Nanobody substitutions against a HigB family toxin

This site asks a binder to cover a chemically mixed surface. Its strands and loops carry tryptophan, isoleucine and valine among acidic and basic side chains, so nonpolar surface must be buried without leaving polar groups short of partners. The target is a HigB family toxin from a type II toxin-antitoxin system of Rhodospirillales.

Target sequence: MRIIARKVLVDFWSRHPETEKPLKAWFDRTRKAHWQSPQDVLDVFGTAKIINAERIRFKIHGNDYRLIVAFRFDVQIAWIKFVGTHAQYDKIDAKTVDKF

Starting nanobody: QVQLVESGGGLVQAGGSLRLSCAVSGRTSSTYQNGWFRQAPGKEREFVAGIYVRNGIAYVADSAKGRFTISRDNAKNSVYLQMDSLKPEDTALYYCAAYVPTPYRGGGPPPSHYYWGQGTQVTVSS

This is the structural model for those sequences.
Amino acid sequence: MRIIARKVLVDFWSRHPETEKPLKAWFDRTRKAHWQSPQDVLDVFGTAKIINAERIRFKIHGNDYRLIVAFRFDVQIAWIKFVGTHAQYDKIDAKTVDKF
Amino acid sequence: QVQLVESGGGLVQAGGSLRLSCAVSGRTSSTYQNGWFRQAPGKEREFVAGIYVRNGIAYVADSAKGRFTISRDNAKNSVYLQMDSLKPEDTALYYCAAYVPTPYRGGGPPPSHYYWGQGTQVTVSS
């Protein structure tokens, strides 16, 4: 899938170095994937949660960080909408956040 | 532009079954997905099940896996949620939804539009 944008993850792990490896792993797996539905995503990322028709929340580095991604499987695009600590995630609305 | 009306809620004993219906009307040709969400008292609205209009691929939340089935009748413009093996934890107001994304034309991510019904109450007693 096409991911918009890798720079968002690079900027985040430069401030949170412990997230570099798990975010790179997420990015590499997603970039190579041809998922057709949210279930295909959950089959790979078992701790992920479906938020709505577009959005899936991922756990990064155990429970410490959250990643929200909007998917359009028909055009094979993924938009990164949020990356942050668990505490930052608790202060946003996962359904509407549009940080990037 | 899209109207949704849920029905089929009610009181049912644990282990029982219900079938929720959603009549979809208005400008329905642009609907990409239909879905069911639920909201229990004091909790946020949560995803239950979704279905793609074009190819009929269905998917469910982990809490509903193996128990709930979403389906769509294109001729009737209706969406259904078959709920089996009901538990008291399934007690909630159930909402039907239509997801209508804006067309992708490149550039930034497109905004998306949800349409919601009024909800139908499901109460599961022991």
């Amino acid at each position: 899938m096409r991911i918009i944008a890798r720079k968002v993850l690079v900027d985040f792990w430069s401030r949170h170095p412990e997230t570099e490896k798990p975010l790179k792993a997420w990015f590499d797996r997603t970039r190579k994937a041809h998922w057709q539905s949210p279930q295909d995503v959950l089959d790979v990322f078992g701790t992920a949660k479906i938020i709505n028709a577009e959005r899936i929340r991922f756990k990064i580095h155990g429970n410490d960080y959250r990643l929200i991604v909007a998917f359009r499987f028909d055009v094979q695009i993924a938009w990164i909408k949020f990356v942050g600590t668990h505490a930052q995630y608790d202060k946003i609305d996962a359904k509407t956040v549009d940080k990037f | 532009q899209v109207q949704l009306v849920e029905s089929g809620g009610g009181l049912v004993q644990a282990g029982g079954s219900l079938r929720l219906s959603c009549a979809v009307s208005g400008r329905t040709s642009s609907t990409y997905q239909n879905g069911w969400f639920r909201q229990a008292p004091g909790k946020e609205r949560e995803f239950v099940a979704g279905i793609y209009v074009r190819n009929g691929i269905a998917y469910v939340a982990d809490s509903a896996k193996g128990r709930f089935t979403i389906s769509r009748d294109n001729a009737k413009n209706s969406v259904y949620l078959q709920m089996d093996s009901l538990k008291p934890e399934d007690t909630a107001l159930y909402y039907c939804a239509a997801y209508v994304p804006t067309p992708y034309r490149g550039g930034g991510p497109p905004p998306s539009h949800y349409y919601w019904g009024q909800g139908t109450q499901v109460t599961v007693s022991s």

All structures here come from modelling, and their effects on binding are computed, not measured. Numbering runs sequentially along each chain and follows no antibody scheme. Each design is built on the current lead, initially the starting nanobody, and compared with it.

Design 1. Y to V at position 114, in CDR3, makes the modelled interaction weaker. The tyrosine lies against target A53 and hydrogen bonds to its backbone. Valine, shorter and lacking a hydroxyl, keeps neither contact, which probably accounts for the loss. The pose also shifts, and binder Y99 loses its hydrogen bond to target E54.

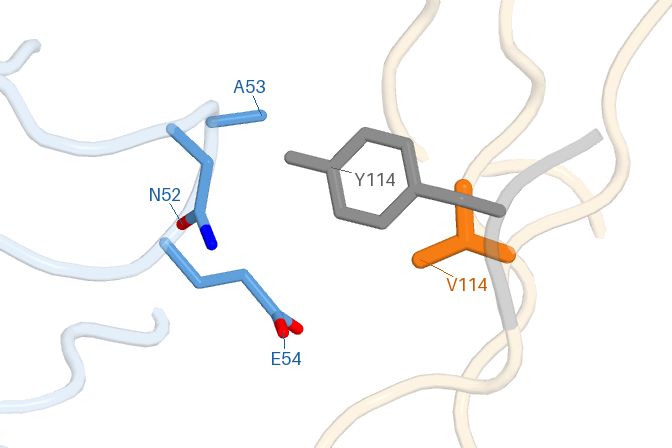
Y to V at position 114 beside target N52, A53 and E54, with the old side chain gray, the new one orange and target residues blue. These views use one predicted model apiece and draw its polar contacts as dashes; a bond that most other predictions lack is treated as absent in the text.

Design 2. G to R at position 56, in CDR2, is paired with Y to A at position 114, and predicted binding is weaker. The glycine has no lasting contact to lose, while alanine removes the ring and hydroxyl that meet target A53. The complex cannot be modelled reliably, so the new contacts and each substitution's share are unknown.

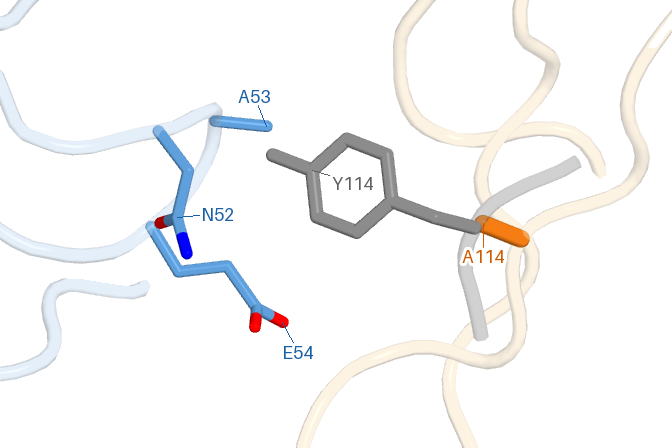
Y to A at position 114, with target N52, A53 and E54.

Design 3. With Y to L at position 52, in CDR2, predicted binding is stronger. Tyrosine touches target S37 and P38, whereas leucine keeps only S37. Elsewhere, binder Y32 gains a hydrogen bond to the backbone of target F73, and binder R54 hydrogen bonds to target Q36 and rests against D74. The smaller side chain may let the neighbouring loops settle more favorably. This becomes the current lead.

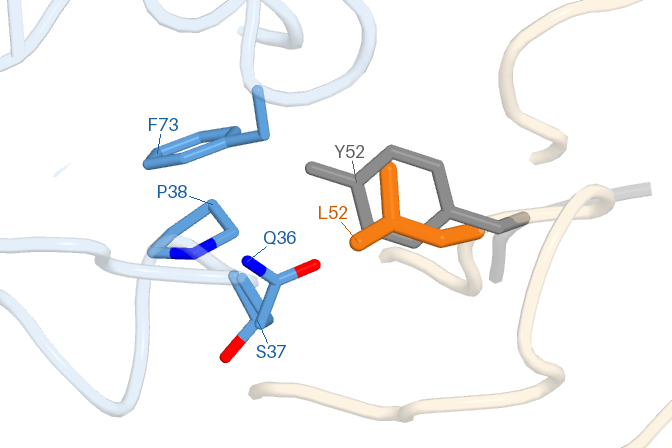
Y to L at position 52, with target Q36, S37, P38 and F73.

Design 4. Y to P at position 114 leaves the modelled interaction much weaker. In the current lead, this tyrosine contacts target N52 and A53 and bonds to the A53 backbone. Proline does none of this, and its restricted backbone may also distort CDR3. Binder R54 and N55 both lose their hydrogen bonds to target Q36.

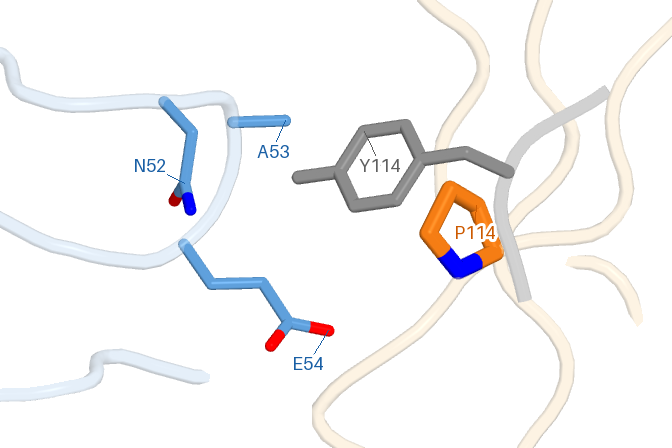
Y to P at position 114, with target N52, A53 and E54.

Design 5. Two CDR3 substitutions, Y to L at position 104 and G to L at position 107, make predicted binding stronger. Position 104 stays against target W79 and trades I77 for V75. Position 107, previously without a stable contact, now touches target R2 and forms a backbone hydrogen bond to W79. Leucines plausibly suit this largely nonpolar patch, though neither can be credited separately. Both are carried into the current lead.

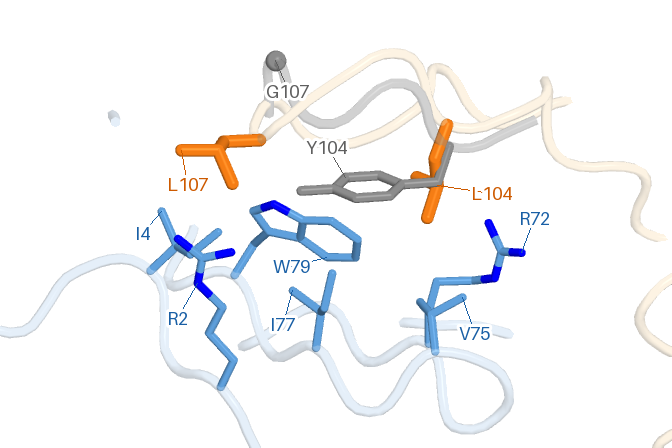
Y to L at position 104 and G to L at position 107, with target R2, I4, V75, I77 and W79.

Design 6. Y to F at position 32, in CDR1, comes with P to W at position 101, in CDR3. The modelled interaction gets much weaker. Y32 lies against target R72 and D74 and bonds to the F73 backbone, while phenylalanine only grazes D74. Tryptophan contacts target R72, as proline does, so its bulk brings no new partner. Several CDR2 contacts also disappear, and either substitution could be responsible.

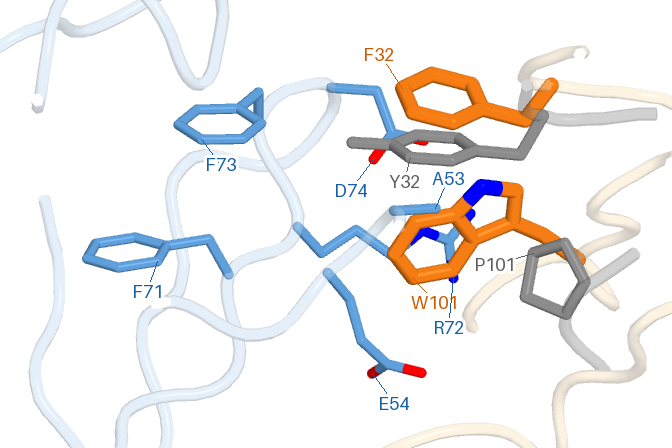
Y to F at position 32 and P to W at position 101, with target R72, F73 and D74.

Design 7. Predicted binding is weaker with N to H at position 55, in CDR2. Asparagine hydrogen bonds to the backbone of target Q36, but histidine makes no persistent contact. Binder R54 also lets go of target Q36 and D74. The small amide seems to fit a geometry that the larger ring cannot match.

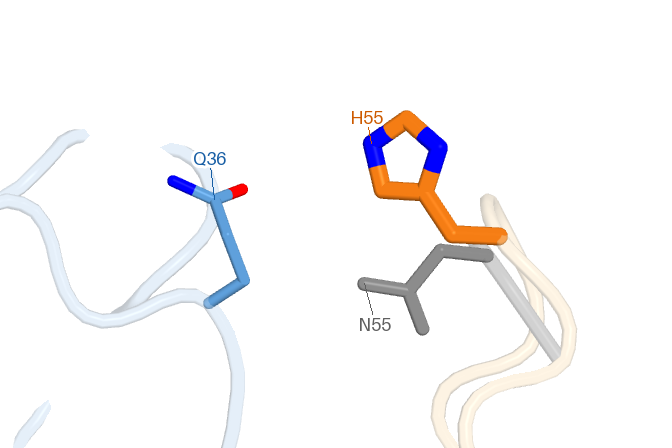
N to H at position 55, with target Q36.

Design 8. I to V at position 57, in CDR2, together with Y to D at position 114, gives much weaker predicted binding. The contact between position 57 and target S37 becomes marginal. Aspartate loses tyrosine's contact with target N52 and its bond to the A53 backbone, and the salt bridge from binder E44 to target K95 also goes. Losing Y114 is a likely contributor, given designs 1 and 4, but valine may add to the cost.

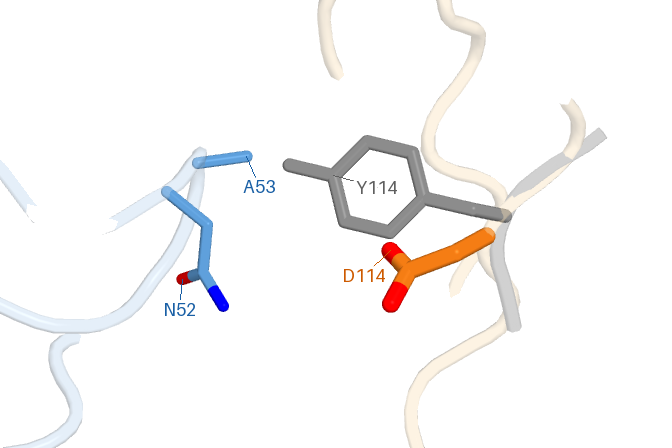
Y to D at position 114, with target N52 and A53.

Design 9. Y to F at position 32, on its own, makes the modelled interaction weaker. The ring touches target F73 and D74 but loses R72, and without a hydroxyl it cannot bond to the F73 backbone. Binder R54 and N55 lose their contacts too. The hydroxyl therefore appears useful, and the milder loss than in design 6 suggests that W101 adds a penalty there.

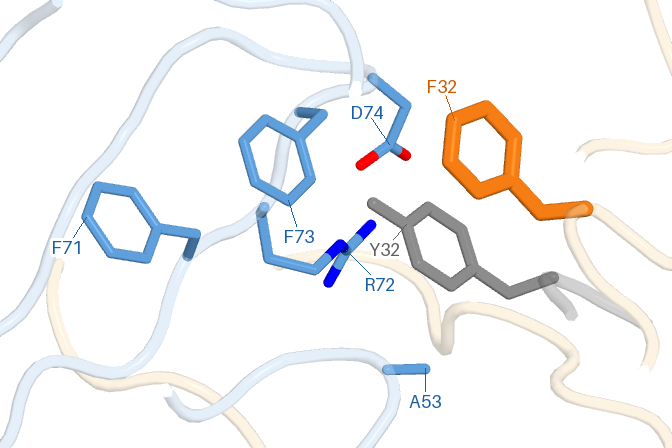
Y to F at position 32, with target R72, F73 and D74.

Design 10. After P to A at position 109, in CDR3, predicted binding is about the same. Proline touches target W79 and K81, and alanine retains W79. The K81 contact may matter little, or be offset by new hydrogen bonds from binder Q33 and S112 to target A53 and E54, respectively. The current lead keeps proline.

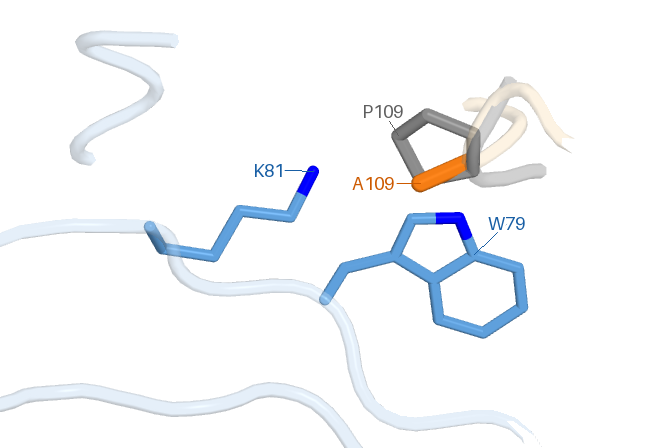
P to A at position 109, with target W79 and K81.

Design 11. Y to R at position 99, in CDR3, makes predicted binding much weaker. Tyrosine covers target A53 and E54 and hydrogen bonds to E54. Arginine could in principle pair with that glutamate, but no dependable arrangement of the complex emerges, so the contacts cannot explain the result.

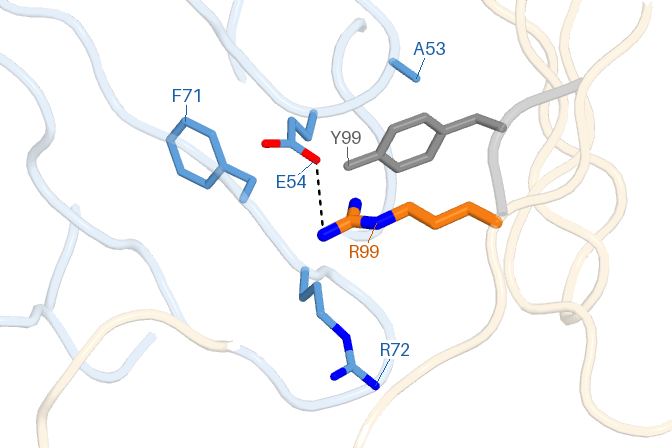
Y to R at position 99, with target A53, E54, F71 and R72.

Design 12. The modelled interaction gets weaker with T to I at position 102, in CDR3. Threonine only brushes target R72, and isoleucine has no consistent partner. So small a change in contacts explains little, though an exposed nonpolar side chain may suit this loop poorly.

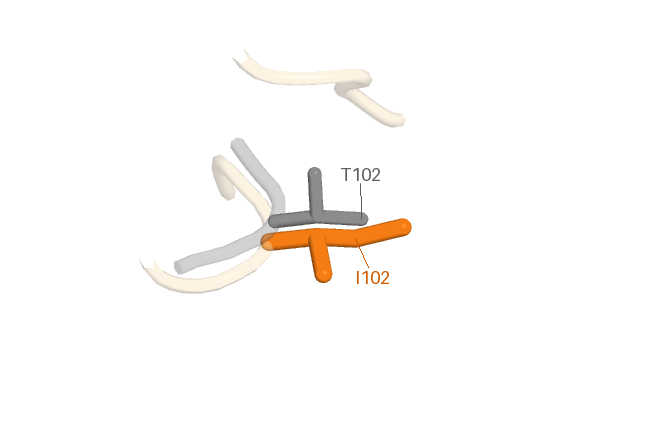
T to I at position 102, with no target residue close enough to be drawn.

Design 13. Y to F at position 32 is combined with L to I at position 107, and predicted binding is weaker. Phenylalanine keeps target D74 but loses R72 and the bond to F73. Isoleucine loses leucine's contact with target R2 and its backbone bond to W79, perhaps because branching near the backbone alters the loop. Since F32 alone is already unfavorable, the cost of isoleucine is uncertain.

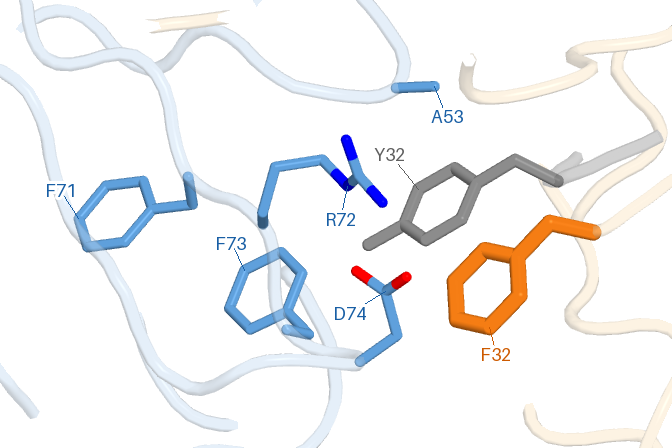
Y to F at position 32, with target R72, F73 and D74.

Design 14. Y to T at position 99 yields a weaker modelled interaction. Threonine still touches target A53 but loses both the packing and the hydrogen bond at E54, probably because its hydroxyl sits on too short a side chain. Binder S112 picks up a bond to target E54, apparently without making up the difference.

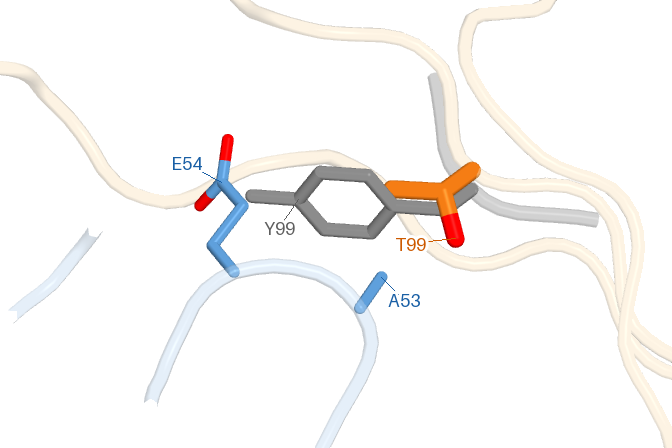
Y to T at position 99, with target A53 and E54.

Design 15. With T to V at position 31, in CDR1, predicted binding is weaker. Neither residue holds a contact with the target. However, neighbouring binder Y32 loses target R72 and its bond to the F73 backbone, and binder R54 loses its bond to target Q36. The two side chains are similar in shape, so threonine's hydroxyl may help position CDR1.

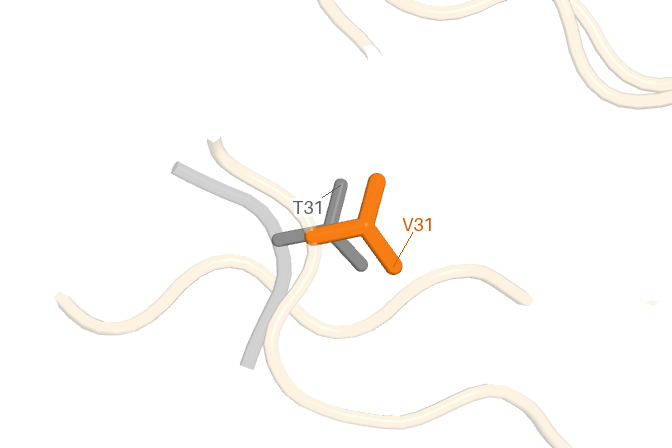
T to V at position 31, with no target residue close enough to be drawn.

Design 16. G to S at position 108, in CDR3, makes the modelled interaction stronger. Both residues only skim target W79, and no contact is gained or lost, so the contacts offer no explanation. Serine might steady the loop by limiting backbone freedom. This becomes the current lead.

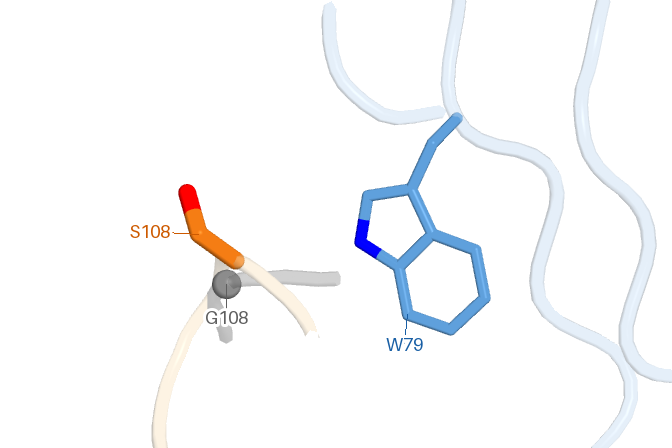
G to S at position 108, with target W79.

Design 17. Y to T at position 99, now alongside S108, gives weaker predicted binding. As in design 14, threonine retains target A53 and gives up E54. Binder S112 bonds to target E54 and binder Y114 gains contact with target A53, but these do not appear to replace the tyrosine.

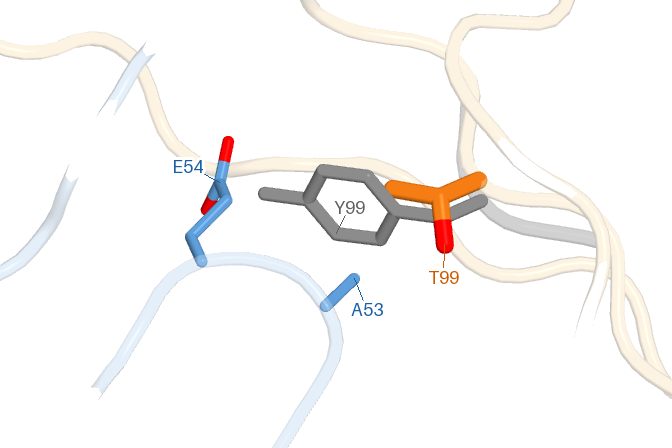
Y to T at position 99, with target A53 and E54.

The best design overall is design 16, whose predicted binding is much stronger than at the start and whose interface is modelled with confidence. It carries Y to L at positions 52 and 104, G to L at position 107 and G to S at position 108.

Final nanobody: QVQLVESGGGLVQAGGSLRLSCAVSGRTSSTYQNGWFRQAPGKEREFVAGILVRNGIAYVADSAKGRFTISRDNAKNSVYLQMDSLKPEDTALYYCAAYVPTPLRGLSPPPSHYYWGQGTQVTVSS

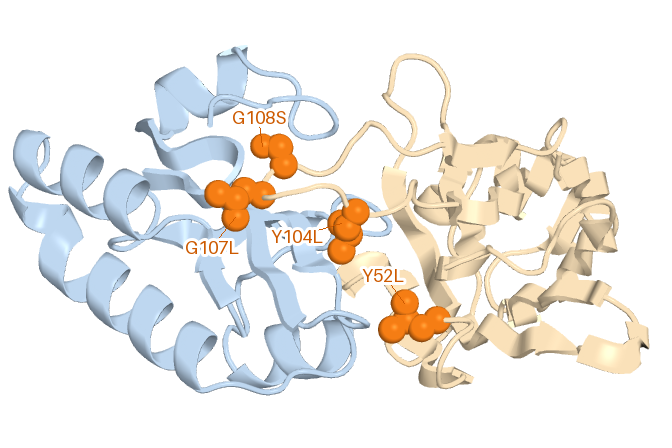
The whole final complex, with the target pale blue, the binder pale orange and side chains that differ from the start as orange spheres.

The predictions favor three binder tyrosines, each combining packing with a hydrogen bond. Y32 serves target R72 to D74, Y99 serves target A53 and E54, and Y114 serves target N52 and the A53 backbone. Around target W79 they favor the pair of CDR3 leucines, with L104 also touching target V75 and L107 now touching target I4. Serine is preferred to glycine at binder position 108, while 109 accepts proline or alanine.

At target Q36 and S37, the models favor leucine over tyrosine at binder position 52 and a small amide at 55, supported by binder R54 and I57. Framework F37, F47 and E44 meet target N52, I50 and K95, respectively, although they remain untested. The predictions argue against shortening the three tyrosines, removing their hydroxyls or swapping in charged residues, and against making binder T31 or T102 nonpolar, even though those threonines have little or no contact with the target.